# Substitutions in a minibinder against an iron-only hydrogenase system regulator

An exposed strand edge beside a leucine-rich sheet poses a double chemical problem: its backbone needs hydrogen-bond partners, while the neighboring side chains need nonpolar cover. Such was the site on the target, the iron-only hydrogenase system regulator from Carpediemonas membranifera. All structures and outcomes described here were computed, and none came from an assay.

Target sequence: MLSVFARNFVTDSSGSVKNVIYGLQVFGRQQHAVDVQKALTEHGCAIGTRLGLHHTDERYCAPHGLILCQMTGEANAVNNFEKDIAKINGVQLQKMEFTL

Starting minibinder, 94 residues: SLTLPERAFLALRVALAFEAAIEELLGDEDAADLSDEVQEEFARAFGRALSDALGIPVVRARFERRHGRRAYIIEFSDGSVVDHEINDWRRRAQ

Computed backbone of the complex, before any changes:
Amino acid sequence: MLSVFARNFVTDSSGSVKNVIYGLQVFGRQQHAVDVQKALTEHGCAIGTRLGLHHTDERYCAPHGLILCQMTGEANAVNNFEKDIAKINGVQLQKMEFTL
Amino acid sequence: SLTLPERAFLALRVALAFEAAIEELLGDEDAADLSDEVQEEFARAFGRALSDALGIPVVRARFERRHGRRAYIIEFSDGSVVDHEINDWRRRAQ
Repeated sequence: MLSVFARNFVTDSSGSVKNVIYGLQVFGRQQHAVDVQKALTEHGCAIGTRLGLHHTDERYCAPHGLILCQMTGEANAVNNFEKDIAKINGVQLQKMEFTL
Repeated sequence: SLTLPERAFLALRVALAFEAAIEELLGDEDAADLSDEVQEEFARAFGRALSDALGIPVVRARFERRHGRRAYIIEFSDGSVVDHEINDWRRRAQ
């Protein structure tokens, strides 16, 4: 059966549809940005829309950057994303989830 | 004045509305297939929408293709940067 993915929504095996947003606050951006970018790239299929907000002069004073990820696809893939992000040093992870 | 998270969520709201507007404009066409010149125009339009919402002037708006995905990068006069990346291939799965 062809599964229809609406961009920016997550569907579990029961067919429940959720709006899932992760906030990633990245500290020490110079040291951790590579690890974060790798993880975002590796999990790109689970991310419908990504928006990062940071300051151009922060790189050597590095207080933080904030990335919002609007998730898409199957719940298992989204859970794998969460697990991998949680392993990265210098990242504070928060989740917002709304059942539709 | 908005906190960093409040600005990020407002920017995301603008980005999602902008994506919806592009989808409506294109109908059956895939935005990922549009020329880099058109994508640069979209980056500038997105920058204007963000500037209107945030009240912060845009200094530079540019387009970047990343692993087949569109990214719009908007630099603001206060030194902040919004980096917005879209996963276009999910749209085709419908």

In the starting model, the binder's third strand paired with the target backbone from Gly48 to Thr56, and its first helix lay across target Leu51, Leu53, Leu66 and Leu68. Each variant was made from the parent, meaning the best design so far, and compared with it. All substitutions were in the binder.

## 1. A8R and V81I

My reading of the prediction was that A8R with V81I greatly weakened binding. Binder Ala8 had rested against target Leu53, Leu66 and Leu68, and binder Val81 had paired with target His54. The variant could not be placed reliably, perhaps because a long, charged arginine did not fit among leucines.

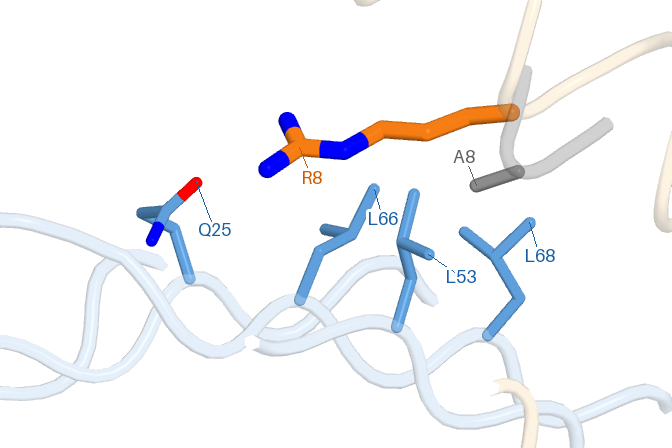
A8R near target Gln25, Leu53, Leu66 and Leu68, with the old side chain gray, the new one orange and target residues blue. Dashes in these pictures mark polar contacts in a single prediction; only those that persist from model to model count as bonds in the text.

## 2. P5V, A15S, E23L and R66I

On this prediction, P5V, A15S, E23L and R66I would make binding much weaker. Binder position 23 traded its salt bridge to target Arg7 for packing on target Val4, and binder Val5 only grazed target Leu66. Removing binder Arg66's positive charge from beside target Arg50 apparently did not compensate.

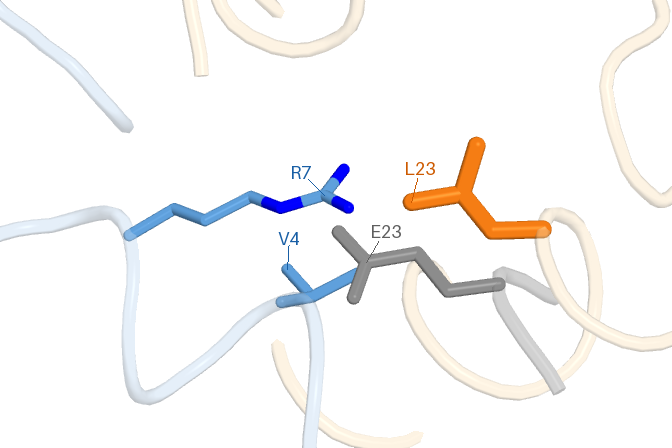
E23L with target Val4 and Arg7.

## 3. E23D and H84V

E23D and H84V, within the binding region, favored predicted binding, and this variant became the parent. Binder Asp23 kept the salt bridge to target Arg7. Binder His84 had touched target Thr49 and hydrogen-bonded to the Arg50 backbone; valine instead met target Leu51, as binder Leu12 now did too. Better nonpolar packing was a plausible cause, though neither substitution was tested alone.

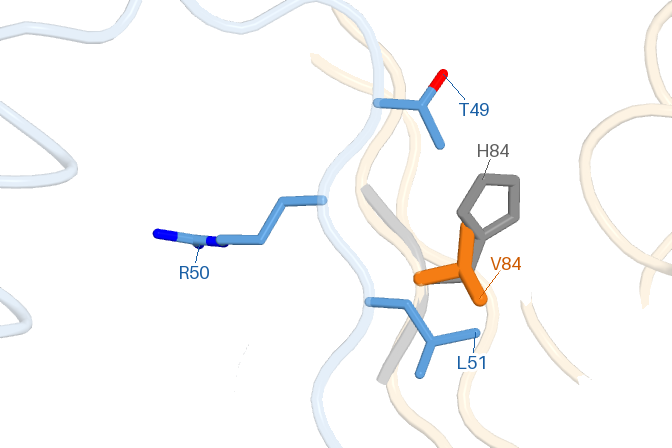
H84V with target Thr49, Arg50 and Leu51.

## 4. F9V, E24Y, V82L and W89Y

My estimate from the model was that F9V, E24Y, V82L and W89Y sharply weakened binding. Binder Phe9 had covered target Leu68 and Met96, whereas the shorter valine scarcely reached Leu68. Binder Glu19 also lost its hydrogen bond to target Thr49. These losses seemed to outweigh binder Leu82's added contact with target Leu53.

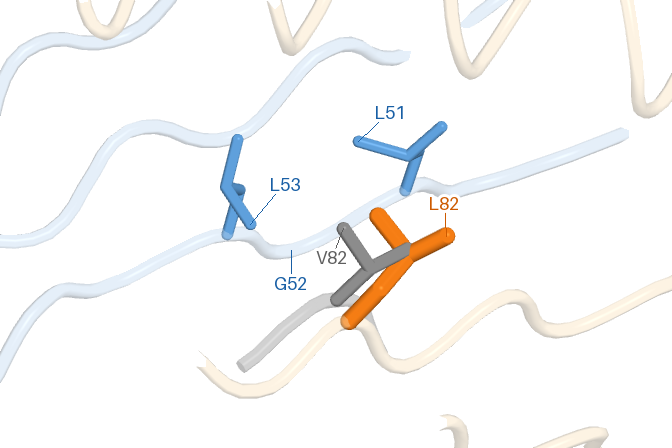
V82L with target Leu51, Gly52 and Leu53.

## 5. A8V and E24Y

As computed, A8V and E24Y would make binding far weaker. Binder position 8 exchanged target Leu68 for Leu53, while binder Pro5, Phe9 and Leu16 lost target Leu66, Met96 and Thr49, respectively. The branched valine may have pushed the helix out of its seat.

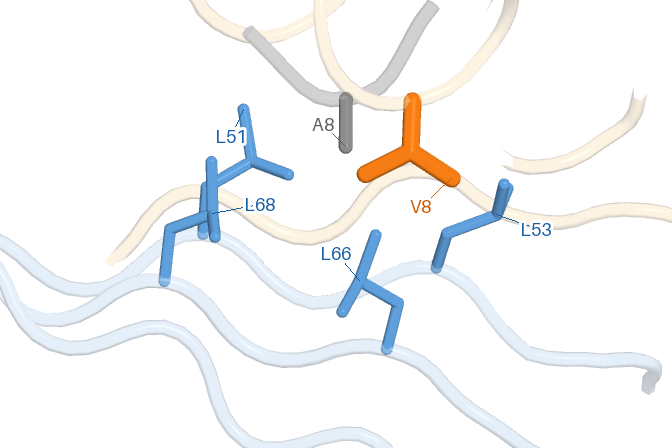
A8V with target Leu51, Leu53, Leu66 and Leu68.

## 6. F9I, L12R, D83S and R91M

F9I, L12R, D83S and R91M strongly disfavored modelled binding, and no dependable complex emerged. Binder Leu12 had nestled among target Ile21, Leu51 and Leu68. Burying a charge there was a likely penalty, but it could not be separated from the other changes.

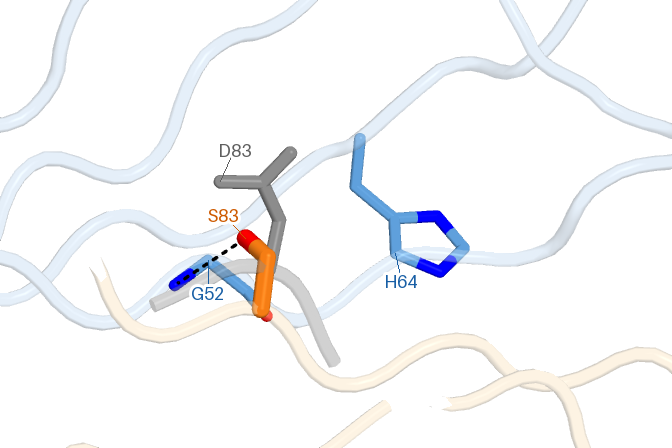
D83S with target Gly52 and His64.

## 7. P5R, E75N, D78N and R91K

My reading was that P5R, E75N, D78N and R91K left predicted binding about unchanged, so the parent stayed. Binder Asn78 preserved the hydrogen bond to target His55, as expected for a bond made through backbone. Binder position 5 lost most of its contact with target Leu66, suggesting that this contact was dispensable.

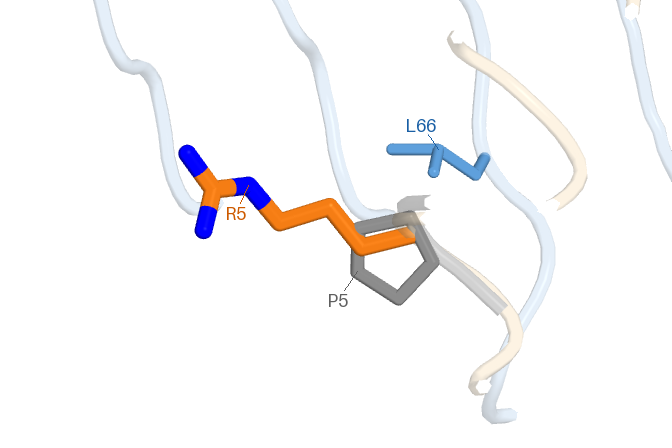
P5R with target Leu66.

## 8. F9D and E85Q

On this prediction, F9D and E85Q would make binding much weaker. Binder Asp9 brought a charge to a nonpolar patch and gave up most of the packing on target Leu68 and Met96. Binder Gln85 kept its backbone pairing with target Arg50 but, being neutral, lost the salt bridge. Either change could have been costly.

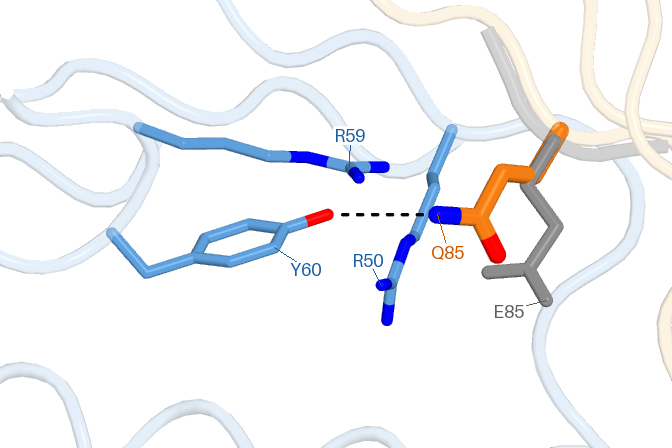
E85Q with target Arg50, Arg59 and Tyr60.

## 9. R7Q, L16W, D83P and N87F

R7Q, L16W, D83P and N87F, all within the binding region, heavily disfavored computed binding, and the binder's placement became uncertain. Binder Asp83 had paired with target Gly52, and proline, lacking an amide hydrogen, may have disrupted that strand. Phenylalanine's side chain also could not reproduce binder Asn87's hydrogen bonds to the backbone of target Gly44 and Ile47.

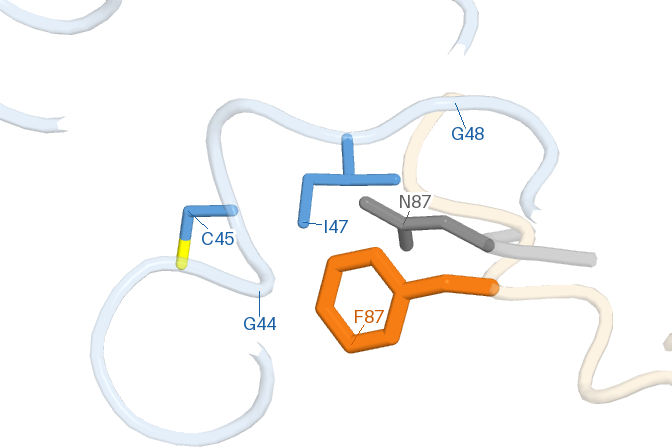
N87F, laid onto the parent's pose, with target Gly44, Cys45, Ile47 and Gly48.

## 10. A8V and E85N

My expectation from the model was that A8V with E85N greatly weakened binding. The binder shifted, and its Val8 held neither of alanine's contacts with target Leu66 and Leu68. Binder Asn85 stayed paired with target Arg50 but without the salt bridge. Crowding under the helix and lost charge attraction may both have contributed.

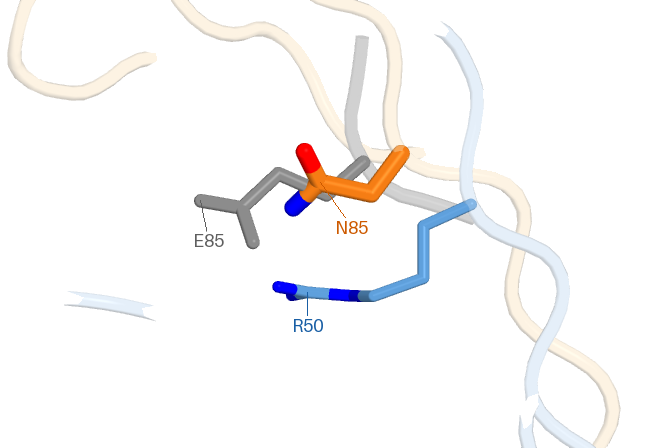
E85N with target Arg50.

## 11. P5Y, A8V, L12I and R91E

As modelled, P5Y, A8V, L12I and R91E would make binding far weaker. The binder moved, its position 12 let go of target Ile21, Leu51 and Leu68, and its Tyr5 and Val8 made little or no contact. A new salt bridge from binder Glu91 to target Arg7 apparently could not replace that packing.

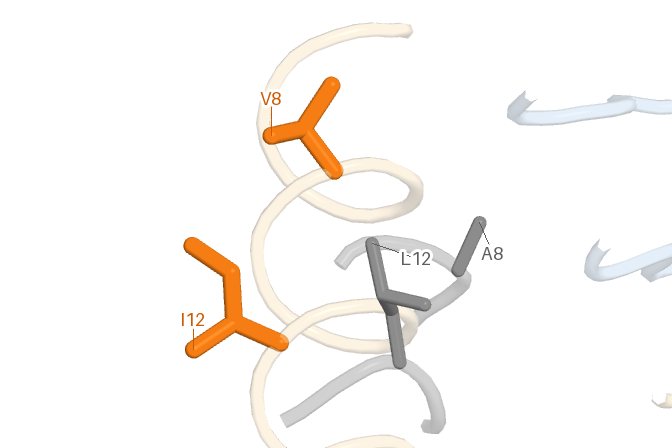
A8V and L12I, with the parent laid onto the new pose and no target residue near enough to draw.

## 12. A8L and E24V

A8L and E24V, in the binder's first helix, strongly disfavored predicted binding. Binder Leu8 still reached target Leu66 and Leu68, but binder Phe9 lost target Leu68 and Met96, and binder Leu16 lost target Thr49. The larger residue probably acted as a wedge, keeping its own contacts at its neighbors' expense.

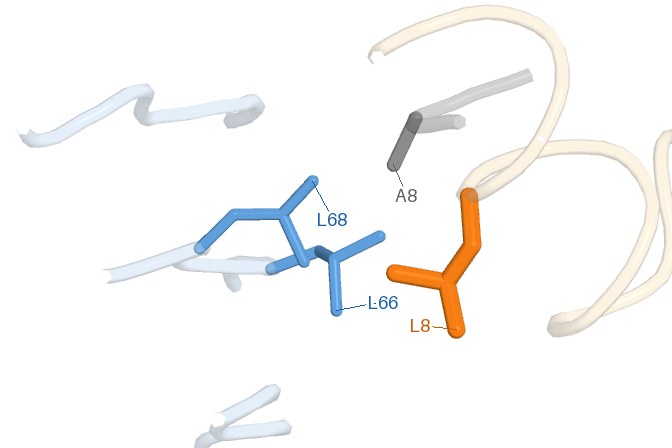
A8L with target Leu66 and Leu68, the parent laid onto the new pose.

## 13. S80T and V82I

My reading of the prediction was that S80T and V82I left binding essentially unchanged, and neither was kept. Both enlarged strand residues leaned on target Leu53, while binder Arg7 lost its contact there. The binder may simply have exchanged one way of covering that leucine for another.

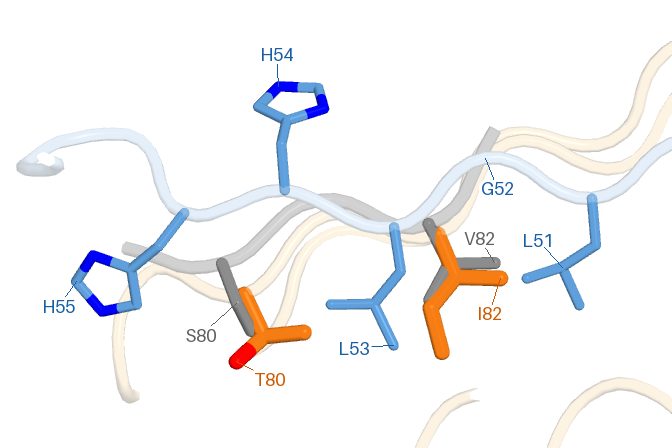
V82I and S80T along target Leu51 to His55.

## 14. L4F, P5S, E19P and R66Q

On this prediction, L4F, P5S, E19P and R66Q would make binding much weaker. Binder positions 4, 5 and 8 all stopped packing against target Leu66. Binder Pro19 touched target Val4 but forfeited the hydrogen bond to target Thr49, and a proline within the helix may also have distorted it.

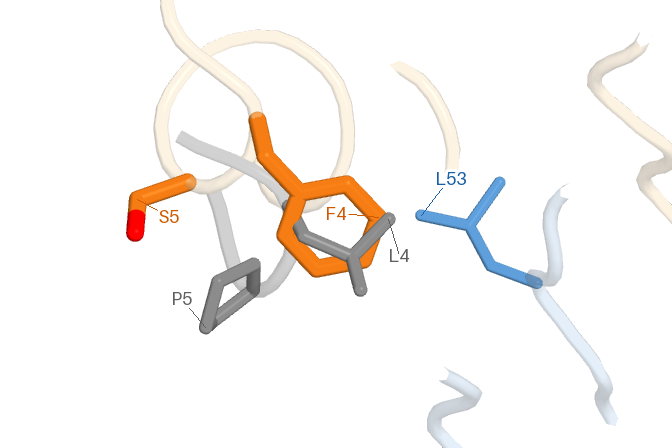
L4F and P5S with target Leu53, the parent laid onto the new pose.

## 15. P5A and V84M

P5A and V84M, within the binding region, had a roughly neutral influence on computed binding and were not carried forward. Binder position 84 moved from target Leu51 to Thr49, and binder Ala5 only brushed target Leu66. Binder Leu12 also lost target Leu51, so that particular packing did not appear essential.

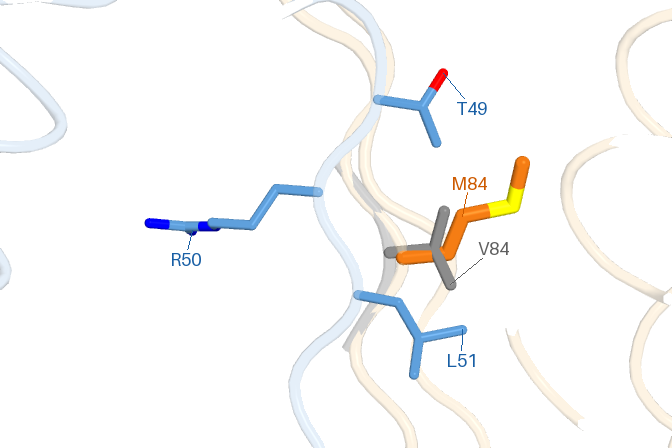
V84M with target Thr49, Arg50 and Leu51.

## 16. L16F, D78I, N87I and R91N

My estimate was that L16F, D78I, N87I and R91N sharply weakened modelled binding. The binder repositioned, and its bulkier Phe16 kept none of leucine's contacts with target Val4, Thr49 and Gln70. Binder Ile87 remained paired with target Gly48 but, lacking a side-chain amide, lost the hydrogen bonds to target Gly44 and Ile47. Either loss could have mattered.

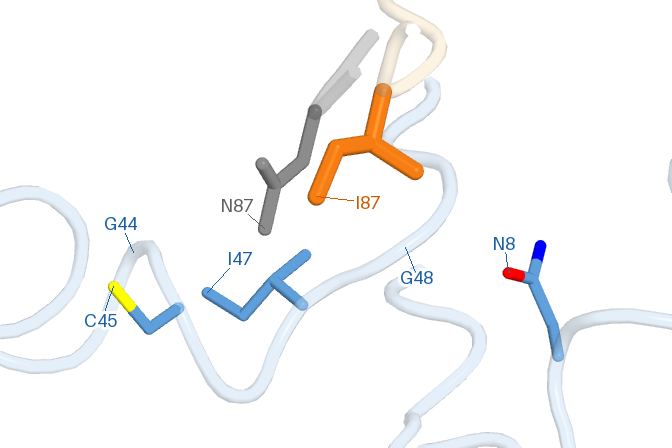
N87I with target Asn8, Gly44, Cys45, Ile47 and Gly48.

## 17. F9M, A17E, V82L and R90A

As computed, F9M, A17E, V82L and R90A would make binding stronger, and this variant became the parent. Binder Met9, long and nonpolar, retained target Leu68 and Met96, and binder Leu82 spanned target Leu51 and Leu53. Binder Ala90 settled against target Arg7, while binder Glu17 made no lasting contact. Broader packing and less positive charge near that arginine may have helped, but V82L had also appeared in unfavorable variant 4, and no substitution could be credited alone.

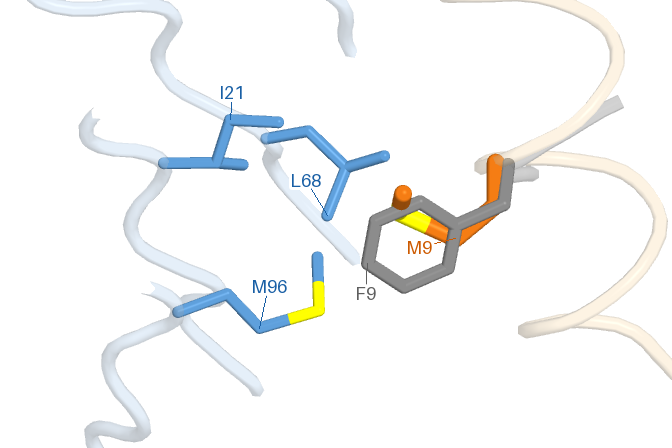
F9M with target Ile21, Leu68 and Met96.

## 18. E19R and E85S

E19R and E85S, within the binding region, disfavored predicted binding. Binder Arg19 kept a hydrogen bond to target Thr49 and added target Asn8, but placed a positive charge beside target Arg7. Binder Ser85 lost the salt bridge to target Arg50, which binder Arg69 now approached. Poorer charge matching was the likely explanation.

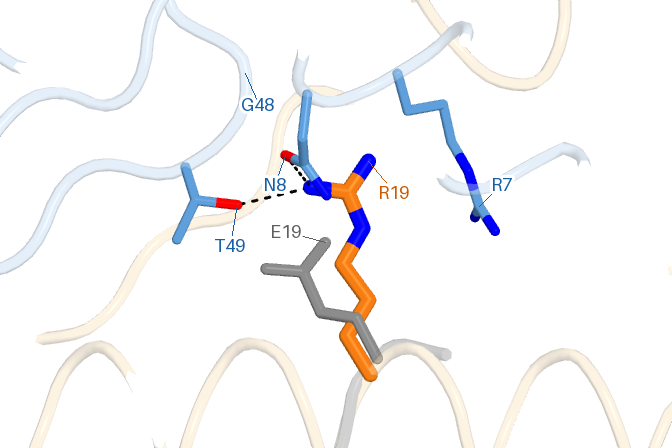
E19R with target Arg7, Asn8, Gly48 and Thr49.

## The final design and what the target favored

Variant 17 was the best design overall, carrying F9M, A17E, E23D, V82L, H84V and R90A. It was predicted to bind better than the start, and its interface was modelled with confidence.

Final sequence: SLTLPERAMLALRVALEFEAAIDELLGDEDAADLSDEVQEEFARAFGRALSDALGIPVVRARFERRHGRRAYIIEFSDGSVLDVEINDWARRAQ

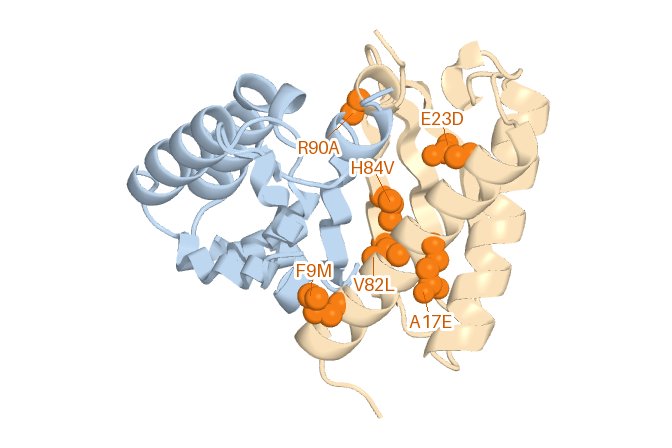
The final complex, with the target pale blue, the binder pale orange and side chains that differ from the start as orange spheres.

Because substitutions always came in groups, preferences at single positions remained inferences. On the binder's helix, the predictions favored a small alanine at 8, a long or aromatic nonpolar residue at 9, and leucines at 12 and 16, together covering the target's sheet. On its third strand, they favored unbroken backbone pairing through 81, 83, 85 and 87, nonpolar side chains at 82 and 84, and asparagine at 87 to engage target Gly44 and Ile47. Acidic residues suited binder positions 19, 23 and 85, facing target Thr49, Arg7 and Arg50, respectively. Binder positions 5, 78, 80 and 91 tolerated some change.

The predictions argued against giving the binder added bulk at 8 or 16, short or beta-branched residues at 9, charges in the nonpolar patch, prolines in the middle of the contacting helix or strand, or a neutral residue at 85.